# Refining a two-helix minibinder against YedF

The starting design was a 64-residue minibinder whose two helices lay against a mostly helical patch of the sulfurtransferase-like selenium metabolism protein YedF. All structures and binding changes described here came from computational modelling, and none was measured.

Target sequence: MLKVDAIGQVCPVPIIMTKNALKKIEEGKVEVSVDNKISLENLEKMSKEMGYAYNIQSSGEIYRIVINKVKENVNIIEESDNTVVVISSQFMGSGDPELGKILMKGFIYTLSEMDFLPKTILLYNEGVKLAIEGSENLNDLLVLETRGVEILSCGTCLNFYGITEKLKAGTITNMYTIAEKQLRATKVIKP

Starting binder: NNKRPPTLFEWDRIILLAKAAIAIAEKQKKKLAENGSVSEAEWKKAASQVESLLKEIIRILQGQ

Here is the predicted structure of the unmutated complex.
Amino acid sequence: MLKVDAIGQVCPVPIIMTKNALKKIEEGKVEVSVDNKISLENLEKMSKEMGYAYNIQSSGEIYRIVINKVKENVNIIEESDNTVVVISSQFMGSGDPELGKILMKGFIYTLSEMDFLPKTILLYNEGVKLAIEGSENLNDLLVLETRGVEILSCGTCLNFYGITEKLKAGTITNMYTIAEKQLRATKVIKP
Amino acid sequence: NNKRPPTLFEWDRIILLAKAAIAIAEKQKKKLAENGSVSEAEWKKAASQVESLLKEIIRILQGQ
Repeated sequence: MLKVDAIGQVCPVPIIMTKNALKKIEEGKVEVSVDNKISLENLEKMSKEMGYAYNIQSSGEIYRIVINKVKENVNIIEESDNTVVVISSQFMGSGDPELGKILMKGFIYTLSEMDFLPKTILLYNEGVKLAIEGSENLNDLLVLETRGVEILSCGTCLNFYGITEKLKAGTITNMYTIAEKQLRATKVIKP
Repeated sequence: NNKRPPTLFEWDRIILLAKAAIAIAEKQKKKLAENGSVSEAEWKKAASQVESLLKEIIRILQGQ
């Protein structure tokens, strides 16, 4: 039985660790240990969404979930997956900017760790700042790019902020391409 | 930096960053082999990308 020690870890790390452990086996059990109910609830949701049976045990402040992976036997509908992620801000969502920055960092980090990736990430407005030298998001974007994700930044936006020469992940694009990529996408995700 | 060794998760992260750095370097090597040269702007961008990735690996190792 594969064991995952996620004690002391916060969202999204326990989910990432668990998914990575599940990838290492074709079928069988994975035991995950966490020290907070939020992580436990997220792992329970993940198990339900994956269709895996699971058991939960609690002992004091430690929660354990045993996930039973079954050999996958689904018709995977491979519609030409063309997922486009659109990032128009340094912040995920609307609200407190400090929280929004933390969430955006978490979102890009999580994408860089996932098994299945978007085809394209489009950056415009303040979103172009994620891909420049010194950005806290730069290395995660570089990981995504080297894994085959196309990363495109609005040239007008880069020029407006005076940061065109600082672009270190992806390439420069224009509004025509930004619009076309979204129109041709099978899914558009805007965090 | 005389802390516990990196966790399994942290080693996985180091591997992911290292693979990205290798991919960038391989692309530069391929271009040099095919074209005989690479523009100054292009190789400096690639070098900066690799440096950023390696610095992150170092931070993970030093934060332990």

On the binder's first helix, Phe9 rested on the target's Val13, Met17 and Tyr109. Binder Arg13 lay against Tyr109, hydrogen-bonded to Ser112 and formed salt bridges with Glu113 and Asp140. Further along, Leu16, Ala20, Ala23 and Ile24 covered the target's Val143 and Thr146.

On the second helix, Lys45, Ser48 and Gln49 met the target loop around Lys168. Ser52 hydrogen-bonded to Asn139, while Gln49 and Leu53 leaned on Leu142.

Residues numbered above 100 belong to the target, and lower numbers to the binder unless stated otherwise. Each variant was built on and compared with the baseline, the best design up to that point.

## 1. Positions 13 and 17

Glutamine in place of Arg13, with isoleucine in place of Leu17, underperformed badly in silico. No reliable binding pose emerged. Neutral glutamine cannot reproduce arginine's salt bridges to Glu113 and Asp140, a likely cost, although the swap at Leu17, which had only grazed Asn139 and Val143, may have contributed.

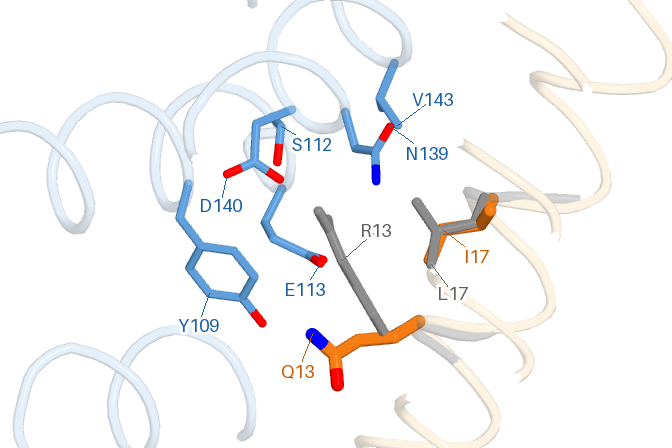
Gln13 and Ile17 overlaid on the baseline pose near target Tyr109, Glu113 and Asp140, with old side chains gray, new ones orange and target residues blue. Only one of the repeated predictions is pictured each time, with dashes for its possible hydrogen bonds; a bond that most other predictions lack is treated as absent in the text.

## 2. Positions 20 and 52

Glutamine in place of Ala20 and leucine in place of Ser52 were predicted to impair binding severely. The model could not place this variant with confidence. Alanine had sat against Val143 and Thr146, perhaps leaving little room for glutamine, and leucine lacks the hydroxyl that serine offered Asn139.

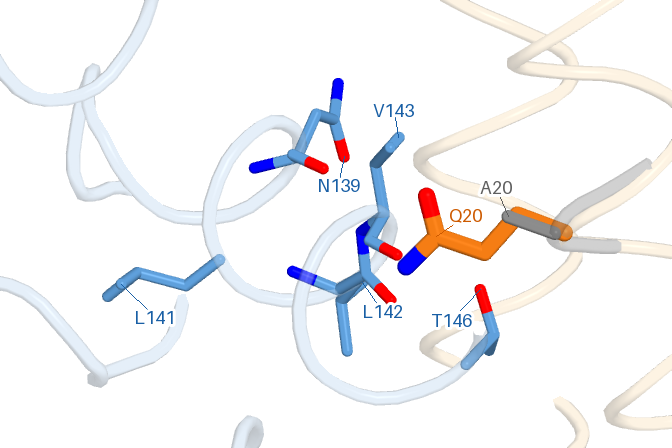
Gln20 overlaid on the baseline pose beside target Leu142, Val143 and Thr146.

## 3. Positions 16 and 48

With lysine in place of Leu16 and alanine in place of Ser48, the variant outperformed the starting design in silico. Leucine had rested on Val143, whereas lysine lay along Glu113 and formed a salt bridge with it. That pairing plausibly outweighed lysine's proximity to the positive Arg147, though the swaps were not tested separately. Ala48 kept serine's contact with Lys168, while Arg13 lost its hydrogen bond to Ser112 and came near Lys105. Both swaps entered the baseline.

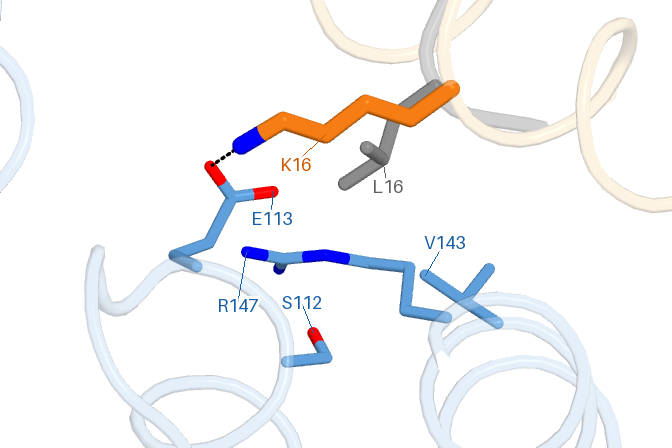
Lysine in place of Leu16, with target Glu113, Val143 and Arg147.

## 4. Positions 3 and 9

Serine in place of Lys3, together with lysine in place of Phe9, was predicted to improve binding. Neither residue at loop position 3 held a steady target contact. Lys9 merely brushed Tyr109, giving up phenylalanine's packing on that ring and on the target's Val13 and Met17. The contacts did not explain the gain, but they suggested that this hydrophobic patch was dispensable. Both swaps were carried forward.

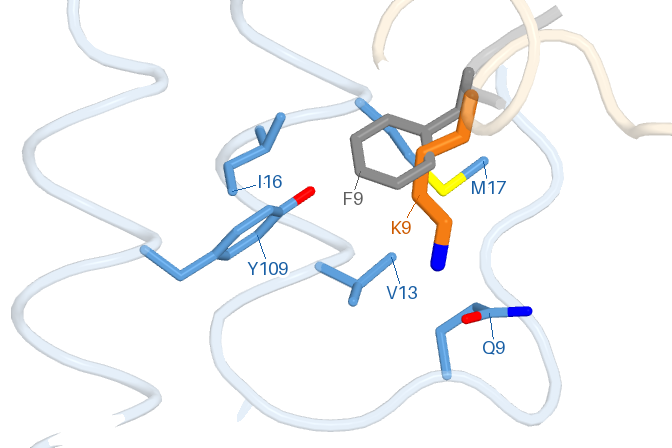
Lysine in place of Phe9, near the target's Val13, Met17 and Tyr109.

## 5. Positions 24 and 59

Phenylalanine in place of Ile24 and lysine in place of Arg59 left predicted binding about the same. The ring reached beyond Thr146 to Leu142 and Glu145, while Lys59 lost arginine's faint touch on Asn139. Broader contact brought no net benefit, and the baseline stood.

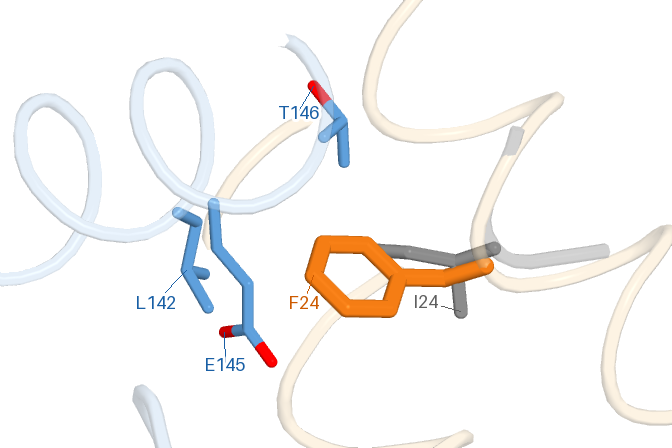
Phenylalanine in place of Ile24, against target Leu142, Glu145 and Thr146.

## 6. Positions 12 and 16

A variant with lysine in place of Asp12 and glutamate in place of Lys16 underperformed in silico. Position 12 made no steady contact either way. Glu16 lost the salt bridge to Glu113 and only skimmed Val143 and Arg147, suggesting that a negative charge suited this spot less well. A baseline hydrogen bond between Glu56 and Asn139 also disappeared.

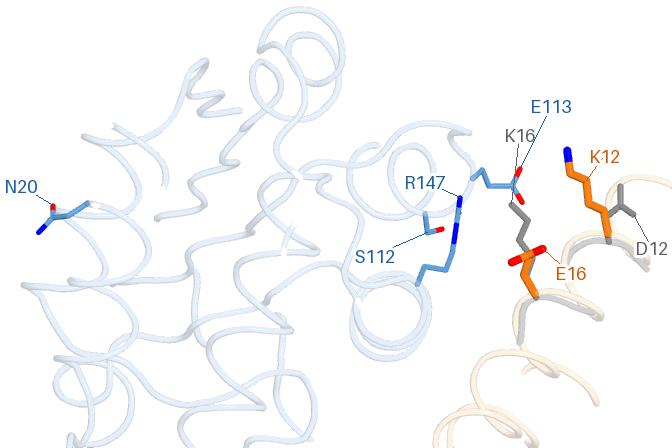
Glu16 and Lys12, with target Ser112, Glu113 and Arg147.

## 7. Positions 20 and 48

Valine in place of Ala20, paired with aspartate in place of Ala48, performed on a par with the baseline in silico. Valine added contact with Leu142, and aspartate formed a salt bridge with Lys168. However, Asp48 also sat near the negative Glu133, and the packing of Arg13 on Tyr109, Lys16 on Glu113 and Ala23 on Thr146 was lost. Gains and losses may have cancelled, and neither swap was kept.

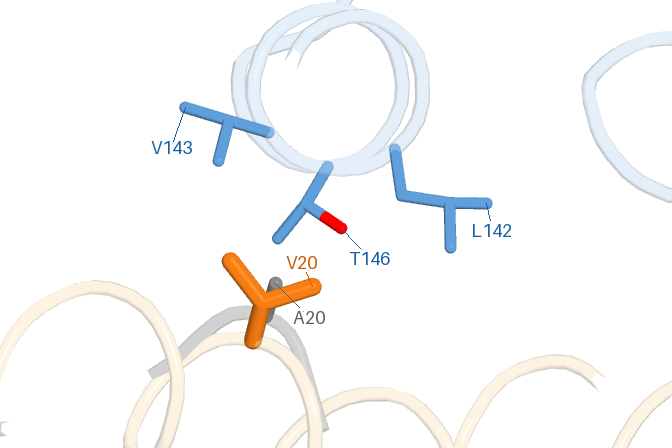
Valine in place of Ala20, among target Leu142, Val143 and Thr146.

## 8. Positions 17 and 52

Proline in place of Leu17 and lysine in place of Ser52 were predicted to impair binding sharply. The complex had no dependable pose. Proline tends to disrupt a helix, and lysine is far longer than the serine that had bonded to Asn139, so either could have been responsible.

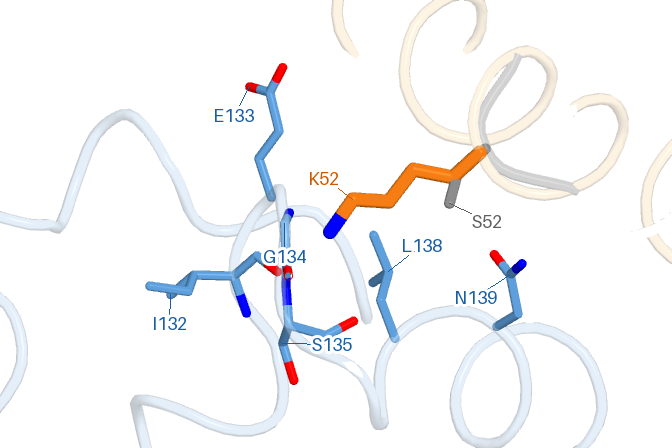
Lys52 overlaid on the baseline pose near target Glu133, Leu138 and Asn139.

## 9. Positions 12 and 20

Leucine in place of Asp12, with asparagine in place of Ala20, underperformed by a wide margin in silico. Its placement on the target was uncertain. Since Asp12 had made no steady contact, the likelier problem was a polar amide where alanine's methyl had met Val143 and Thr146.

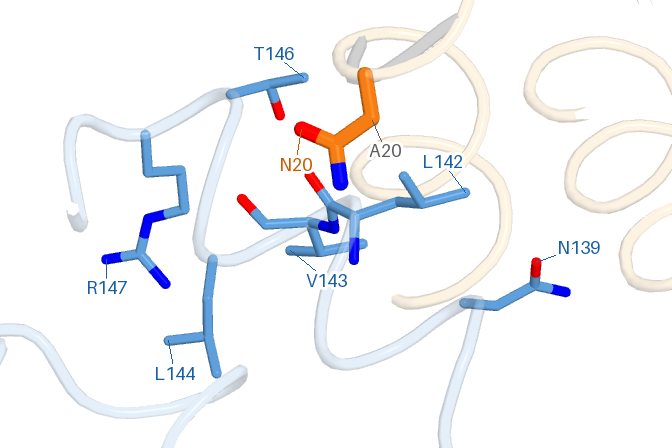
Asn20 overlaid on the baseline pose beside target Leu142, Val143 and Thr146.

## 10. Positions 9 and 52

Glutamine in place of Lys9 and threonine in place of Ser52 greatly impaired predicted binding. Gln9 lost the light touch on Tyr109. Threonine kept a side-chain hydrogen bond to Asn139 and added contact with Leu138, but serine's backbone bond to Asn139 vanished, as did the bond from Glu56. Even an extra methyl group may have unsettled this polar cluster.

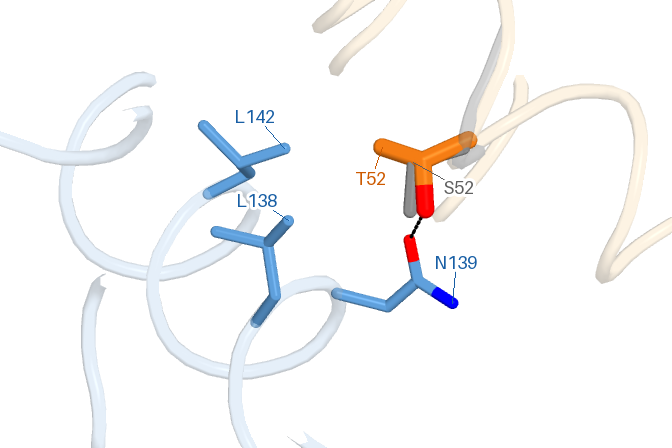
Threonine in place of Ser52, with target Leu138, Asn139 and Leu142.

## 11. Positions 9 and 13

With arginine in place of Lys9 and methionine in place of Arg13, the variant fell far below the baseline in silico. No convincing pose was found. Position 9 stayed positive, but methionine offered no charge to Glu113 and Asp140, again pointing to the importance of Arg13.

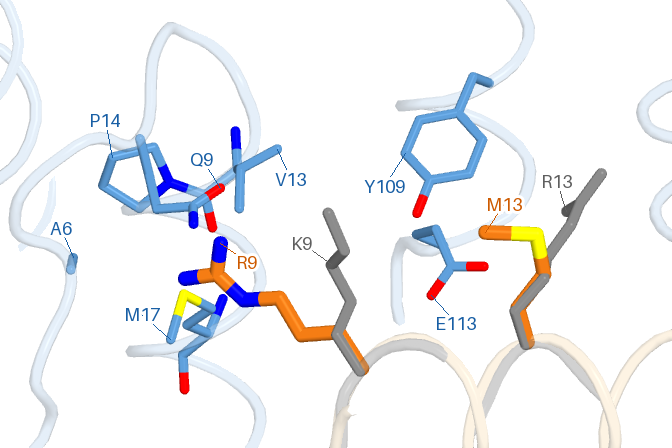
Met13 and Arg9 overlaid on the baseline pose near the target's Met17, Tyr109 and Glu113.

## 12. Positions 9 and 16

Phenylalanine in place of Lys9 and leucine in place of Lys16, both original residues, were predicted to impair binding substantially. Phe9 did not recover its earlier contacts. Leu16 lay against Glu113 without a salt bridge, consistent with a preference for positive charge there.

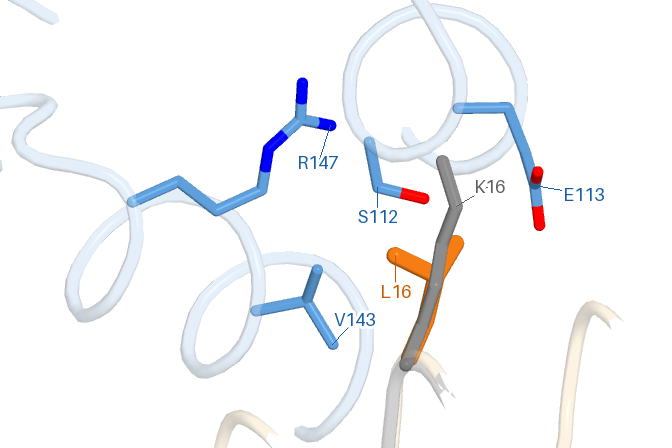
Leucine in place of Lys16, with target Glu113, Val143 and Arg147.

## 13. Positions 16 and 52

Methionine in place of Lys16, alongside leucine in place of Ser52, underperformed heavily in silico. The model settled on no trustworthy arrangement. Both swaps removed polar groups, lysine's charge at Glu113 and serine's hydroxyl at Asn139, and their effects could not be separated.

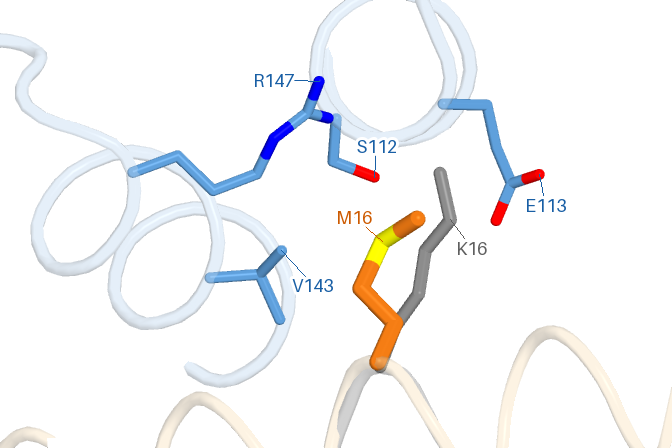
Methionine in place of Lys16, near target Ser112, Glu113 and Arg147.

## 14. Positions 20 and 56

Predicted binding was much impaired by threonine in place of Ala20 and tyrosine in place of Glu56. Threonine touched Leu142, Val143 and Thr146, as the similarly sized valine had, so bulk at position 20 seemed an unlikely cause. Its hydroxyl may have been unwelcome, or the cost may have come from Tyr56, which leaned on Asn139 without glutamate's hydrogen bond.

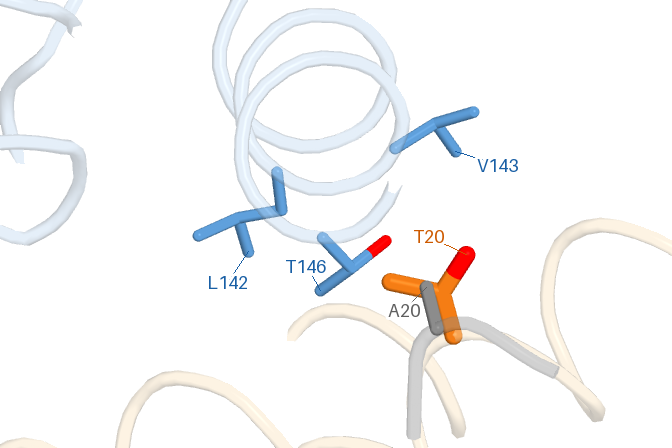
Threonine in place of Ala20, against target Leu142, Val143 and Thr146.

## 15. Positions 12 and 17

Glutamate in place of Asp12 and alanine in place of Leu17 underperformed markedly in silico. Position 12 still made no steady contact, and alanine lost only leucine's glancing touches on Asn139 and Val143. These small changes did not account for the drop, though Leu17 may have supported the binder's own fold.

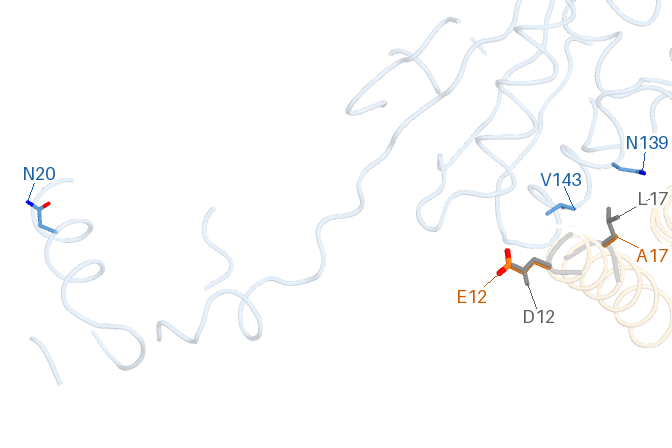
Ala17 and Glu12, with the target's Asn20, Asn139 and Val143.

## 16. Positions 23 and 52

Isoleucine in place of Ala23, combined with arginine in place of Ser52, was predicted to impair binding severely. The pose could not be resolved reliably. Both swaps put larger side chains where small ones had met the target, at Thr146 and Asn139 respectively, which suggested crowding.

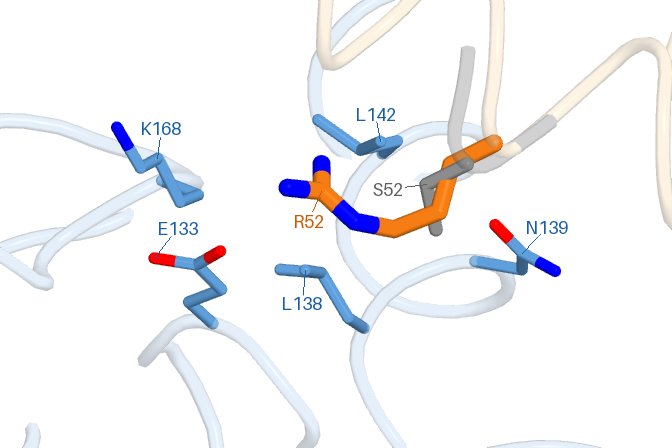
Arginine in place of Ser52, near target Glu133, Asn139 and Lys168.

## 17. Positions 17 and 53

The variant with tyrosine in place of both Leu17 and Leu53 greatly underperformed in silico. It yielded no credible pose. Leu53 had fitted against Asn139 and Leu142, with Leu17 also skirting Asn139, and the bulky, polar-tipped rings may have overfilled that space.

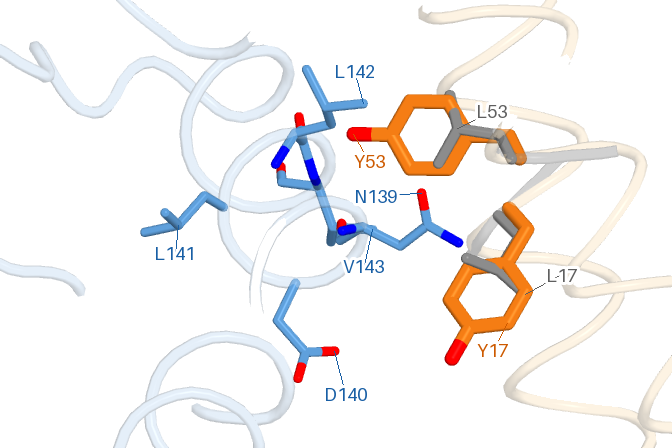
Tyr53 and Tyr17 overlaid on the baseline pose near target Asn139, Leu142 and Val143.

## 18. Positions 60 and 61

Lysine in place of Ile60 and alanine in place of Leu61 outperformed the baseline in silico. Neither position on the second helix touched the target steadily, before or after. Arg13 regained its hydrogen bond to Ser112, but that had also happened in variants 6, 10 and 15, which underperformed, so the contacts left the gain unexplained. Both swaps were kept.

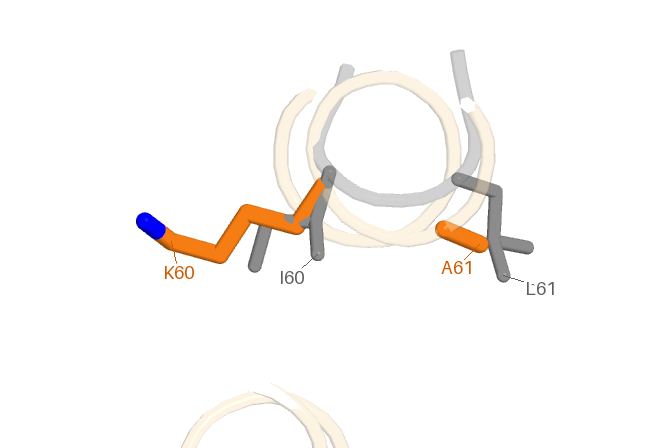
Lysine in place of Ile60 and alanine in place of Leu61, with no target residue close enough to be drawn.

## The resulting design

Variant 18 was the best overall, with a confidently modelled interface and predicted binding far better than the starting design's. It carried Ser3, Lys9, Lys16, Ala48, Lys60 and Ala61.

Final binder: NNSRPPTLKEWDRIIKLAKAAIAIAEKQKKKLAENGSVSEAEWKKAAAQVESLLKEIIRKAQGQ

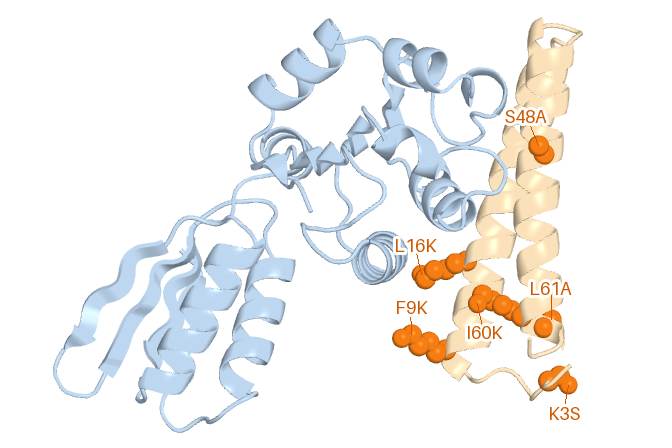
The final complex, with the target pale blue, the binder pale orange and side chains that differ from the start as orange spheres.

## What YedF wants from a binder

Because swaps came in pairs, preferences at single positions remained inferences. The predictions favored positive charge facing the target's acidic residues: arginine at binder position 13, reaching Glu113 and Asp140, and lysine at 16. In the final model, Lys16 still lay against Glu113, though without its earlier salt bridge.

Around Asn139, they favored a small serine at 52, a hydrogen-bonding glutamate at 56 and leucine at 53, which also covered Leu142. Over Val143 and Thr146, nonpolar Ala20, Ala23 and Ile24 sufficed, and variants with valine at 20 or phenylalanine at 24 gained nothing. Lys45, Ala48 and Gln49 held the Lys168 loop. Large hydrophobic residues appeared unnecessary at 9, 60 and 61.

The predictions argued against removing the positive charge at 13 or 16, enlarging Ser52, placing polar side chains at 20, and replacing Leu17 despite its slight contact with the target.